# Mutating a nanobody against a *Haloferax* cupin

A histidine on a β-strand lies where two nanobody loops meet the cupin type-2 domain-containing protein of *Haloferax sulfurifontis*. Around it are hydrophobic strand residues and loops bearing a proline, further histidines and acidic side chains.

Target sequence: MVEHAALADLPPVMHASVFETDRPKTVRLRLEAGDEVPAHSHPGFDIVFHVVDGRMELTLDGETHEVAAGELMRFGGDRDISPRAPVDCSAVLVFAPTADD

Starting nanobody (VHH): QVQLVESGGGSVQAGGSLRLSCAASGYTISKSINAWFRQAPGKGDERVAVISEVIFIRNYADSVKGRFTISQDNAKNTVYLQMNSLKPEDTALYYCASSLSGFARSKFDNWGQGTQVTVSS

Residues are numbered sequentially along each chain, not by an antibody scheme. All structures and binding changes here were predicted by computer, with none measured in the lab.

At the start, CDR2 residues V54 and I55 packed against that histidine, the target's H15, as did F103 of CDR3. Also in CDR3, L100 lay against target V13, and K107 formed salt bridges with target E32 and D35. Each step mutated one nanobody residue in the parent, the best design up to that point.

## Step 1: I57T

I57T was predicted to bind worse. The isoleucine had rested against target H40, but with threonine the complex could not be modelled confidently. A smaller, more polar side chain may cover the histidine ring less well.

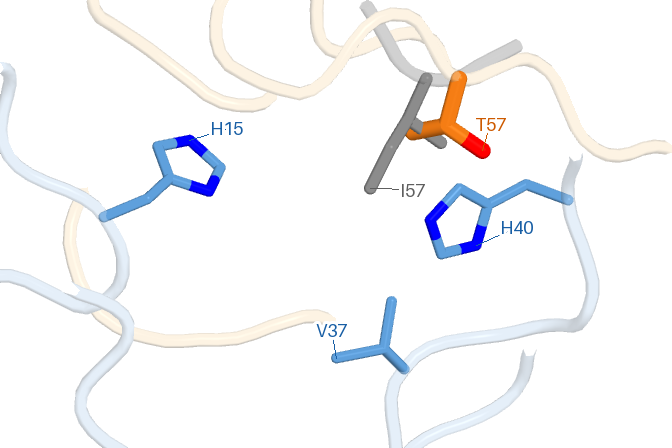
I57T beside target H15, V37 and H40, with the old side chain gray, the new one orange and target residues blue. The close-ups each come from a single predicted structure, whose polar contacts are dashed; some don't hold up in repeat predictions, and the text doesn't count them.

## Step 2: F103V

Computed binding went down with F103V. The phenylalanine had spanned target M14, H15, V37 and P38. Valine is probably too small for so broad a patch, although the mutant's placement was too uncertain to show its contacts.

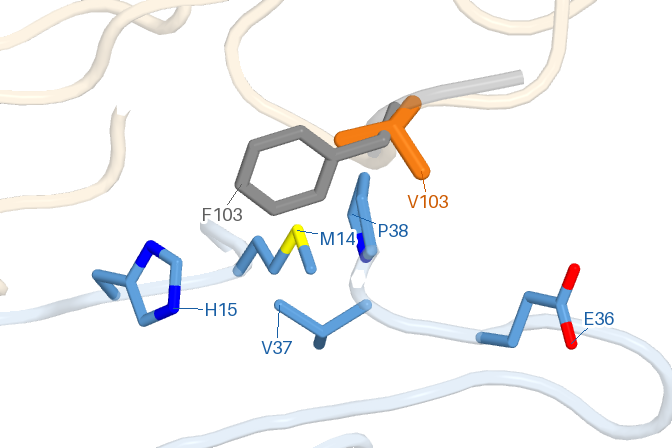
F103V with target M14, H15, E36, V37 and P38.

## Step 3: I57L

I57L was predicted to bind better and became the parent. Leucine packed against target H40 just as isoleucine had, while nanobody S52 gained a hydrogen bond to target H15. Moving the side chain's branch away from the backbone may have let CDR2 settle more comfortably.

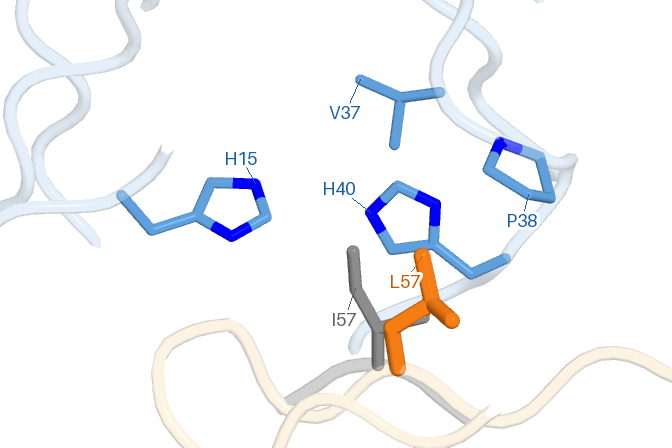
I57L with target H15, V37, P38 and H40.

## Step 4: V54S

V54S lowered computed binding. In the parent, valine packed against target H15 and V27 and made a backbone hydrogen bond to K25. Serine kept only the H15 contact, suggesting that this position needs hydrophobic bulk to reach V27.

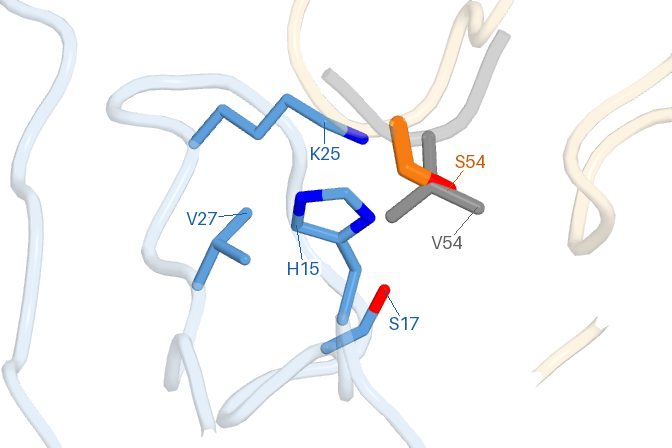
V54S with target H15, S17, K25 and V27.

## Step 5: L57M

Predicted binding was about the same with L57M, so leucine stayed. Methionine kept the contact with target H40 and extended to P38. Its flexible, nonpolar chain seemed an adequate substitute, but the extra reach brought no clear benefit.

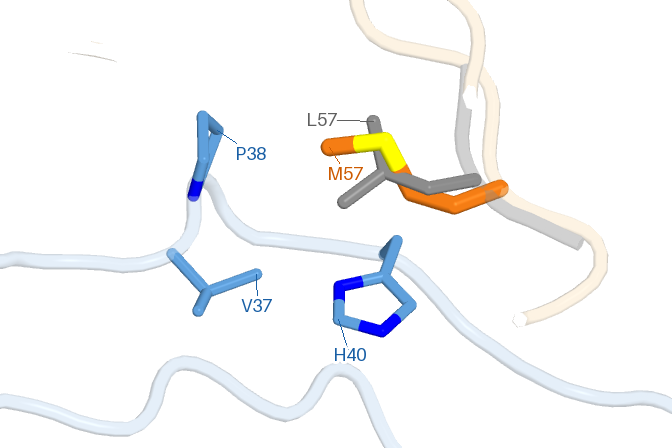
L57M with target V37, P38 and H40.

## Step 6: V54I

V54I left computed binding essentially unchanged and was not kept. Isoleucine preserved valine's packing against target H15 and V27 and its backbone bond to K25. Nearby, nanobody I55 traded target V27 for H40, and S52 lost its hydrogen bond to H15, with little net effect.

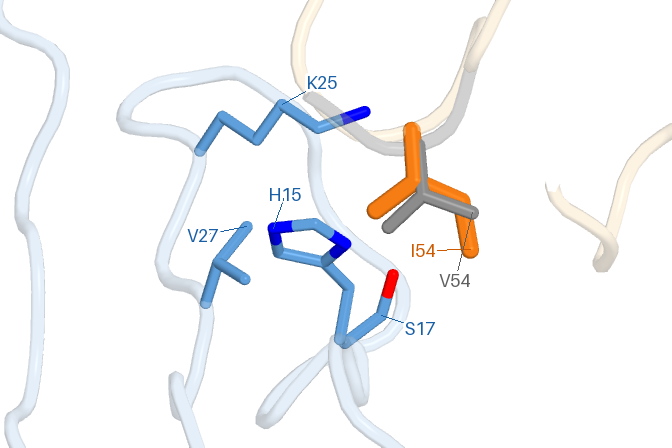
V54I with target H15, S17, K25 and V27.

## Step 7: I55L

I55L was predicted to bind far better and joined I57L in the parent. Leucine retained the packing against target H15 and a backbone hydrogen bond to H42, but touched L29 in place of V27. Nanobody V54 also gained a contact with target A16, while F103 lost its contact with H15.

Leucine and isoleucine are isomers, so the gain probably came from shape. Leucine forks farther from the backbone, which may suit a hydrophobic surface extending toward L29.

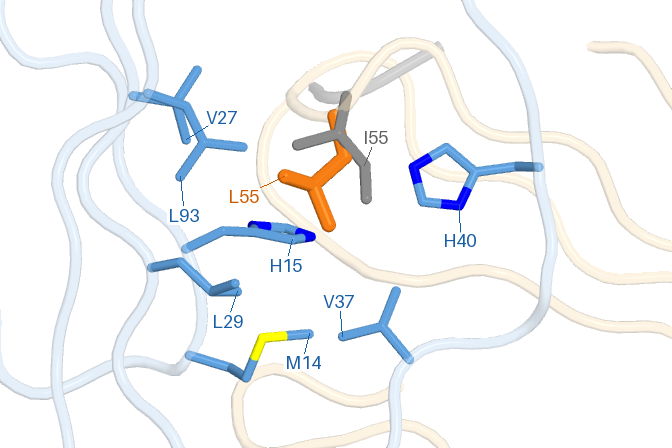
I55L with target M14, H15, V27, L29, V37, H40 and L93.

## Step 8: L55V

Computed binding fell with L55V, and leucine was retained. Valine kept target H15 and the backbone bond to H42, but fell back from L29 to V27. Nanobody F103 regained H15, whereas I33 lost H15 and V54 lost A16. This resembled the earlier isoleucine arrangement, supporting the idea that β-branched residues, which fork next to the backbone, fit less well here.

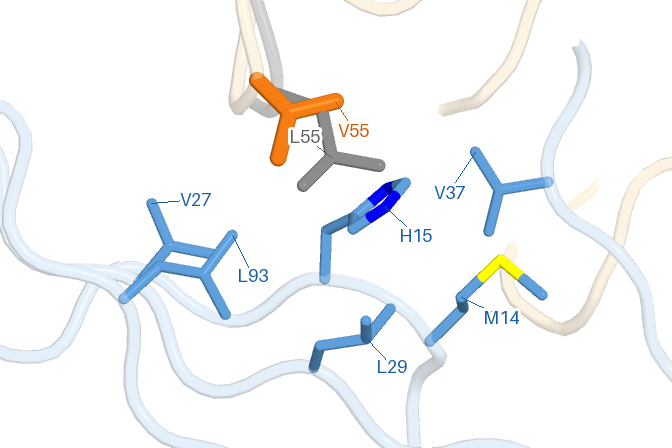
L55V with target M14, H15, V27, L29, V37 and L93.

## Step 9: F103I

F103I was predicted to bind worse. Isoleucine touched the same target residues as phenylalanine: M14, V37 and P38. Elsewhere, nanobody I33 gained target M14 and nanobody E53 gained a backbone bond to K25, while V54 lost A16. These shifts do not clearly explain the drop, but a flat ring may cover the patch better than a branched chain.

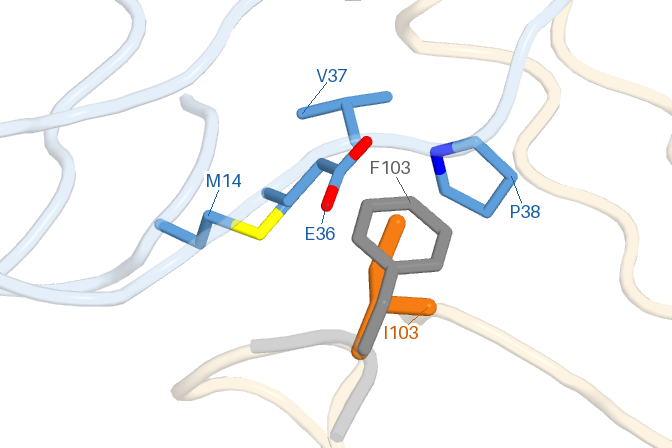
F103I with target M14, E36, V37 and P38.

## Step 10: V54I

Tried again with L55 in place, V54I made no real difference to predicted binding, and valine stayed. Isoleucine matched its packing against target H15, A16 and V27 but lacked the backbone bond to K25. An extra carbon appeared tolerable on both parents.

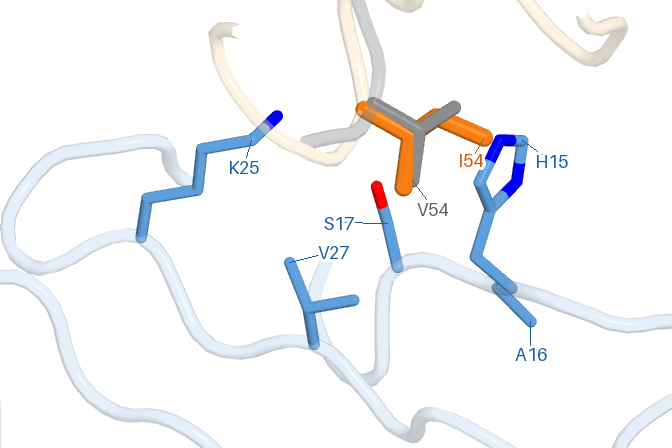
V54I with target H15, A16, S17, K25 and V27.

## Step 11: K31R

Computed binding held steady with K31R, which was not adopted. Both lysine and arginine only grazed target H15 from CDR1. Exchanging one positive side chain for another at the rim probably changed little that the target could sense.

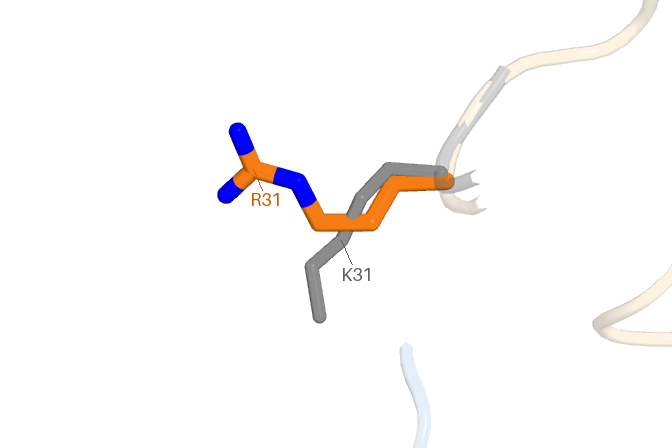
K31R, with no target residue near enough to be drawn.

## Step 12: F103H

F103H was predicted to bind far worse. Histidine still met target M14, V37 and P38, so the contacts alone do not explain the loss. Its ring is smaller and more polar than phenylalanine's, and these nonpolar side chains offer its nitrogens little to replace hydrogen bonds with water.

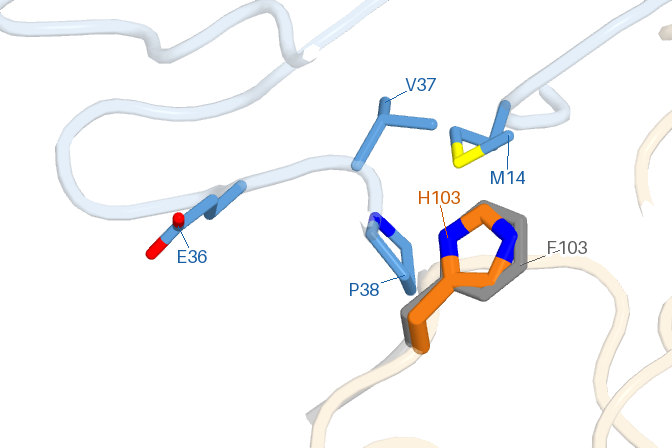
F103H with target M14, E36, V37 and P38.

## Step 13: V54N

V54N brought computed binding down. Asparagine hydrogen-bonded to target H15, S17 and K25 and still packed against H15, but gave up valine's contacts with A16 and V27. As with serine, a polar residue lost V27, and the new hydrogen bonds apparently could not make up for the missing hydrophobic packing.

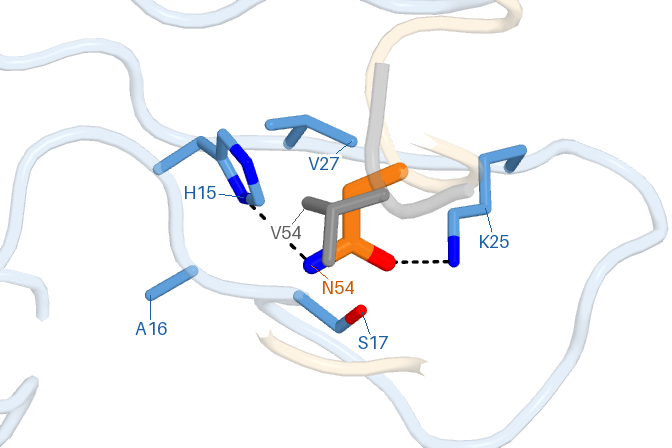
V54N with target H15, A16, S17, K25 and V27.

## Step 14: R58Y

R58Y had no appreciable effect on predicted binding, so the parent stood. Arginine and tyrosine each made only glancing contact with target A39 and H40. That likely explains why replacing a charge with an aromatic ring mattered so little.

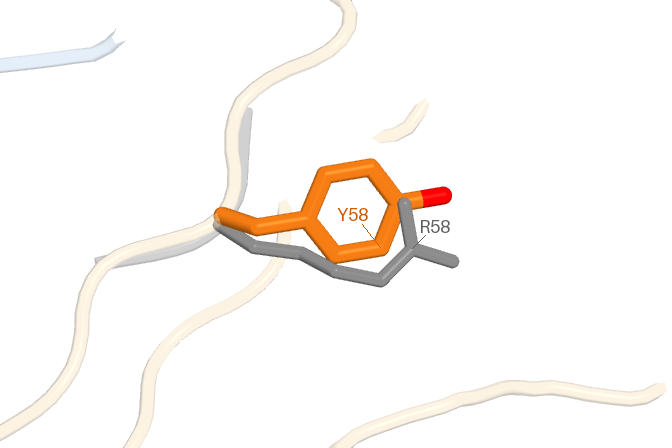
R58Y, with no target residue close enough to appear.

## Step 15: L57Y

Computed binding went down sharply with L57Y. Tyrosine kept target H40 and added P38, as methionine had, but other contacts suffered: nanobody V54 lost target A16, L55 lost L29 and N59 lost P38. The large, rigid ring may have displaced CDR2 where a flexible chain could adapt.

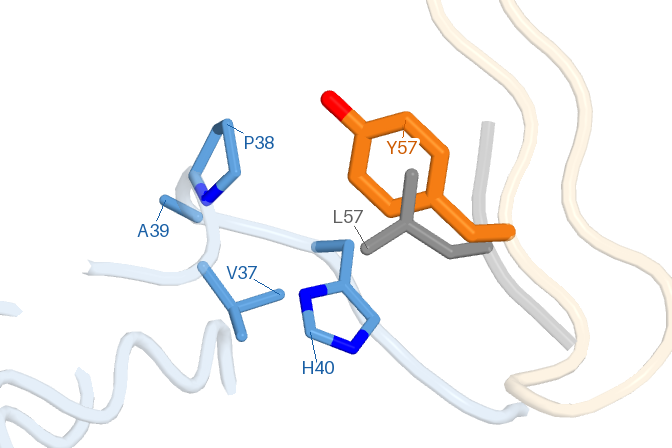
L57Y with target V37, P38, A39 and H40.

## Step 16: L100M

L100M was predicted to bind about as well as the parent and was not carried forward. Both residues packed against target V13 and made a backbone-to-backbone hydrogen bond with M14. That bond needs no particular side chain, and either nonpolar residue seemed sufficient for V13.

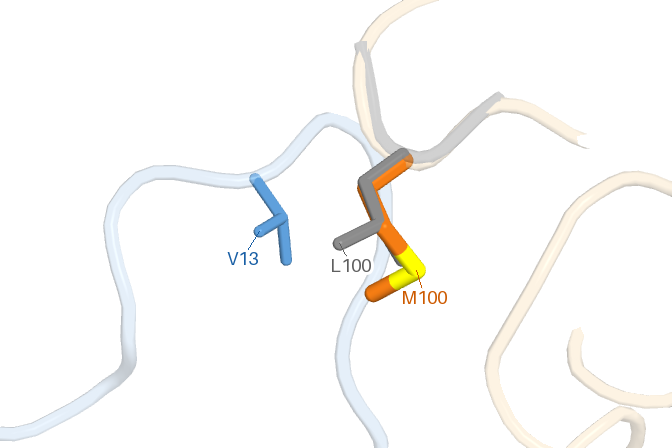
L100M beside target V13.

## Step 17: F56L

Computed binding went up with F56L, and it was kept. In the parent, phenylalanine packed against target K25, H42, F45 and F95. Leucine released H42 but held the others, and nanobody E53 gained a backbone hydrogen bond to K25. The smaller side chain may fit more easily beside the target's aromatic rings, letting the loop approach K25.

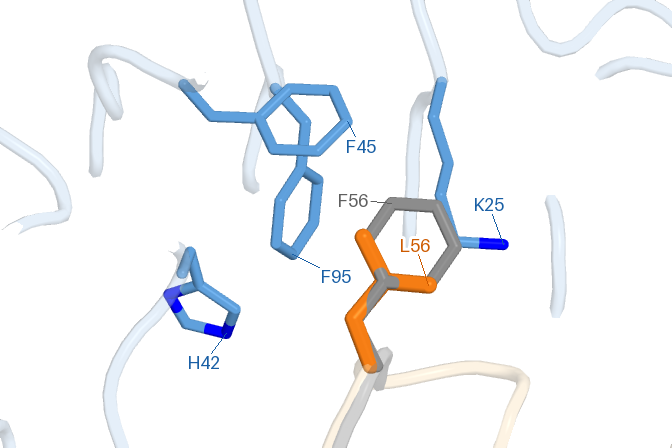
F56L with target K25, H42, F45 and F95.

## The resulting design

The best design carried I55L+F56L+I57L, making consecutive leucines in CDR2. It was predicted to bind far better than the start, with a confidently modelled interface.

Final nanobody: QVQLVESGGGSVQAGGSLRLSCAASGYTISKSINAWFRQAPGKGDERVAVISEVLLLRNYADSVKGRFTISQDNAKNTVYLQMNSLKPEDTALYYCASSLSGFARSKFDNWGQGTQVTVSS

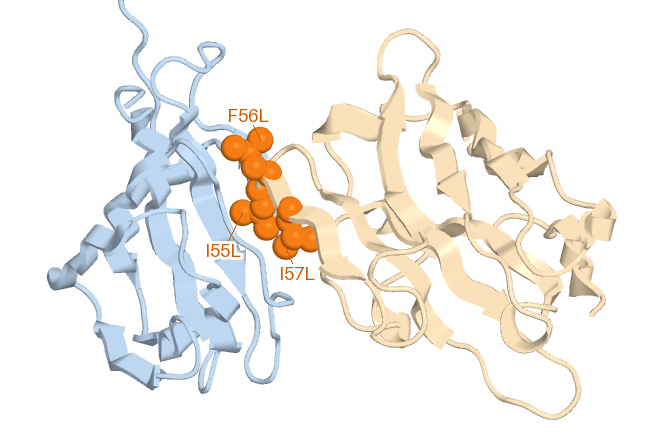
The whole final complex, with the target pale blue, the nanobody pale orange and side chains that differ from the start as orange spheres.

## What this target wants from a binder

The predictions favor a closely fitted, aliphatic CDR2. Nanobody position 54 wants valine or isoleucine against target H15, A16 and V27. Leucine is favored at 55, reaching target L29, and at 56, against K25, F45 and F95. Position 57 wants leucine or methionine against target H40.

In CDR3, the predictions favor phenylalanine at 103 over target M14, V37 and P38, while 100 accepts leucine or methionine beside V13. Polar contacts frame this core, including nanobody S52 with target H15, N59 with the A39 backbone, and K107 with E32 and D35, though these nanobody residues were never varied. The swaps at rim positions 31 and 58 made little computed difference.

The predictions argue against small polar residues at 54, β-branched ones at 55 and 57, tyrosine at 57, and aliphatic residues or histidine in place of F103. Overall, they favor side chains of the right shape over those that merely touch more of the target.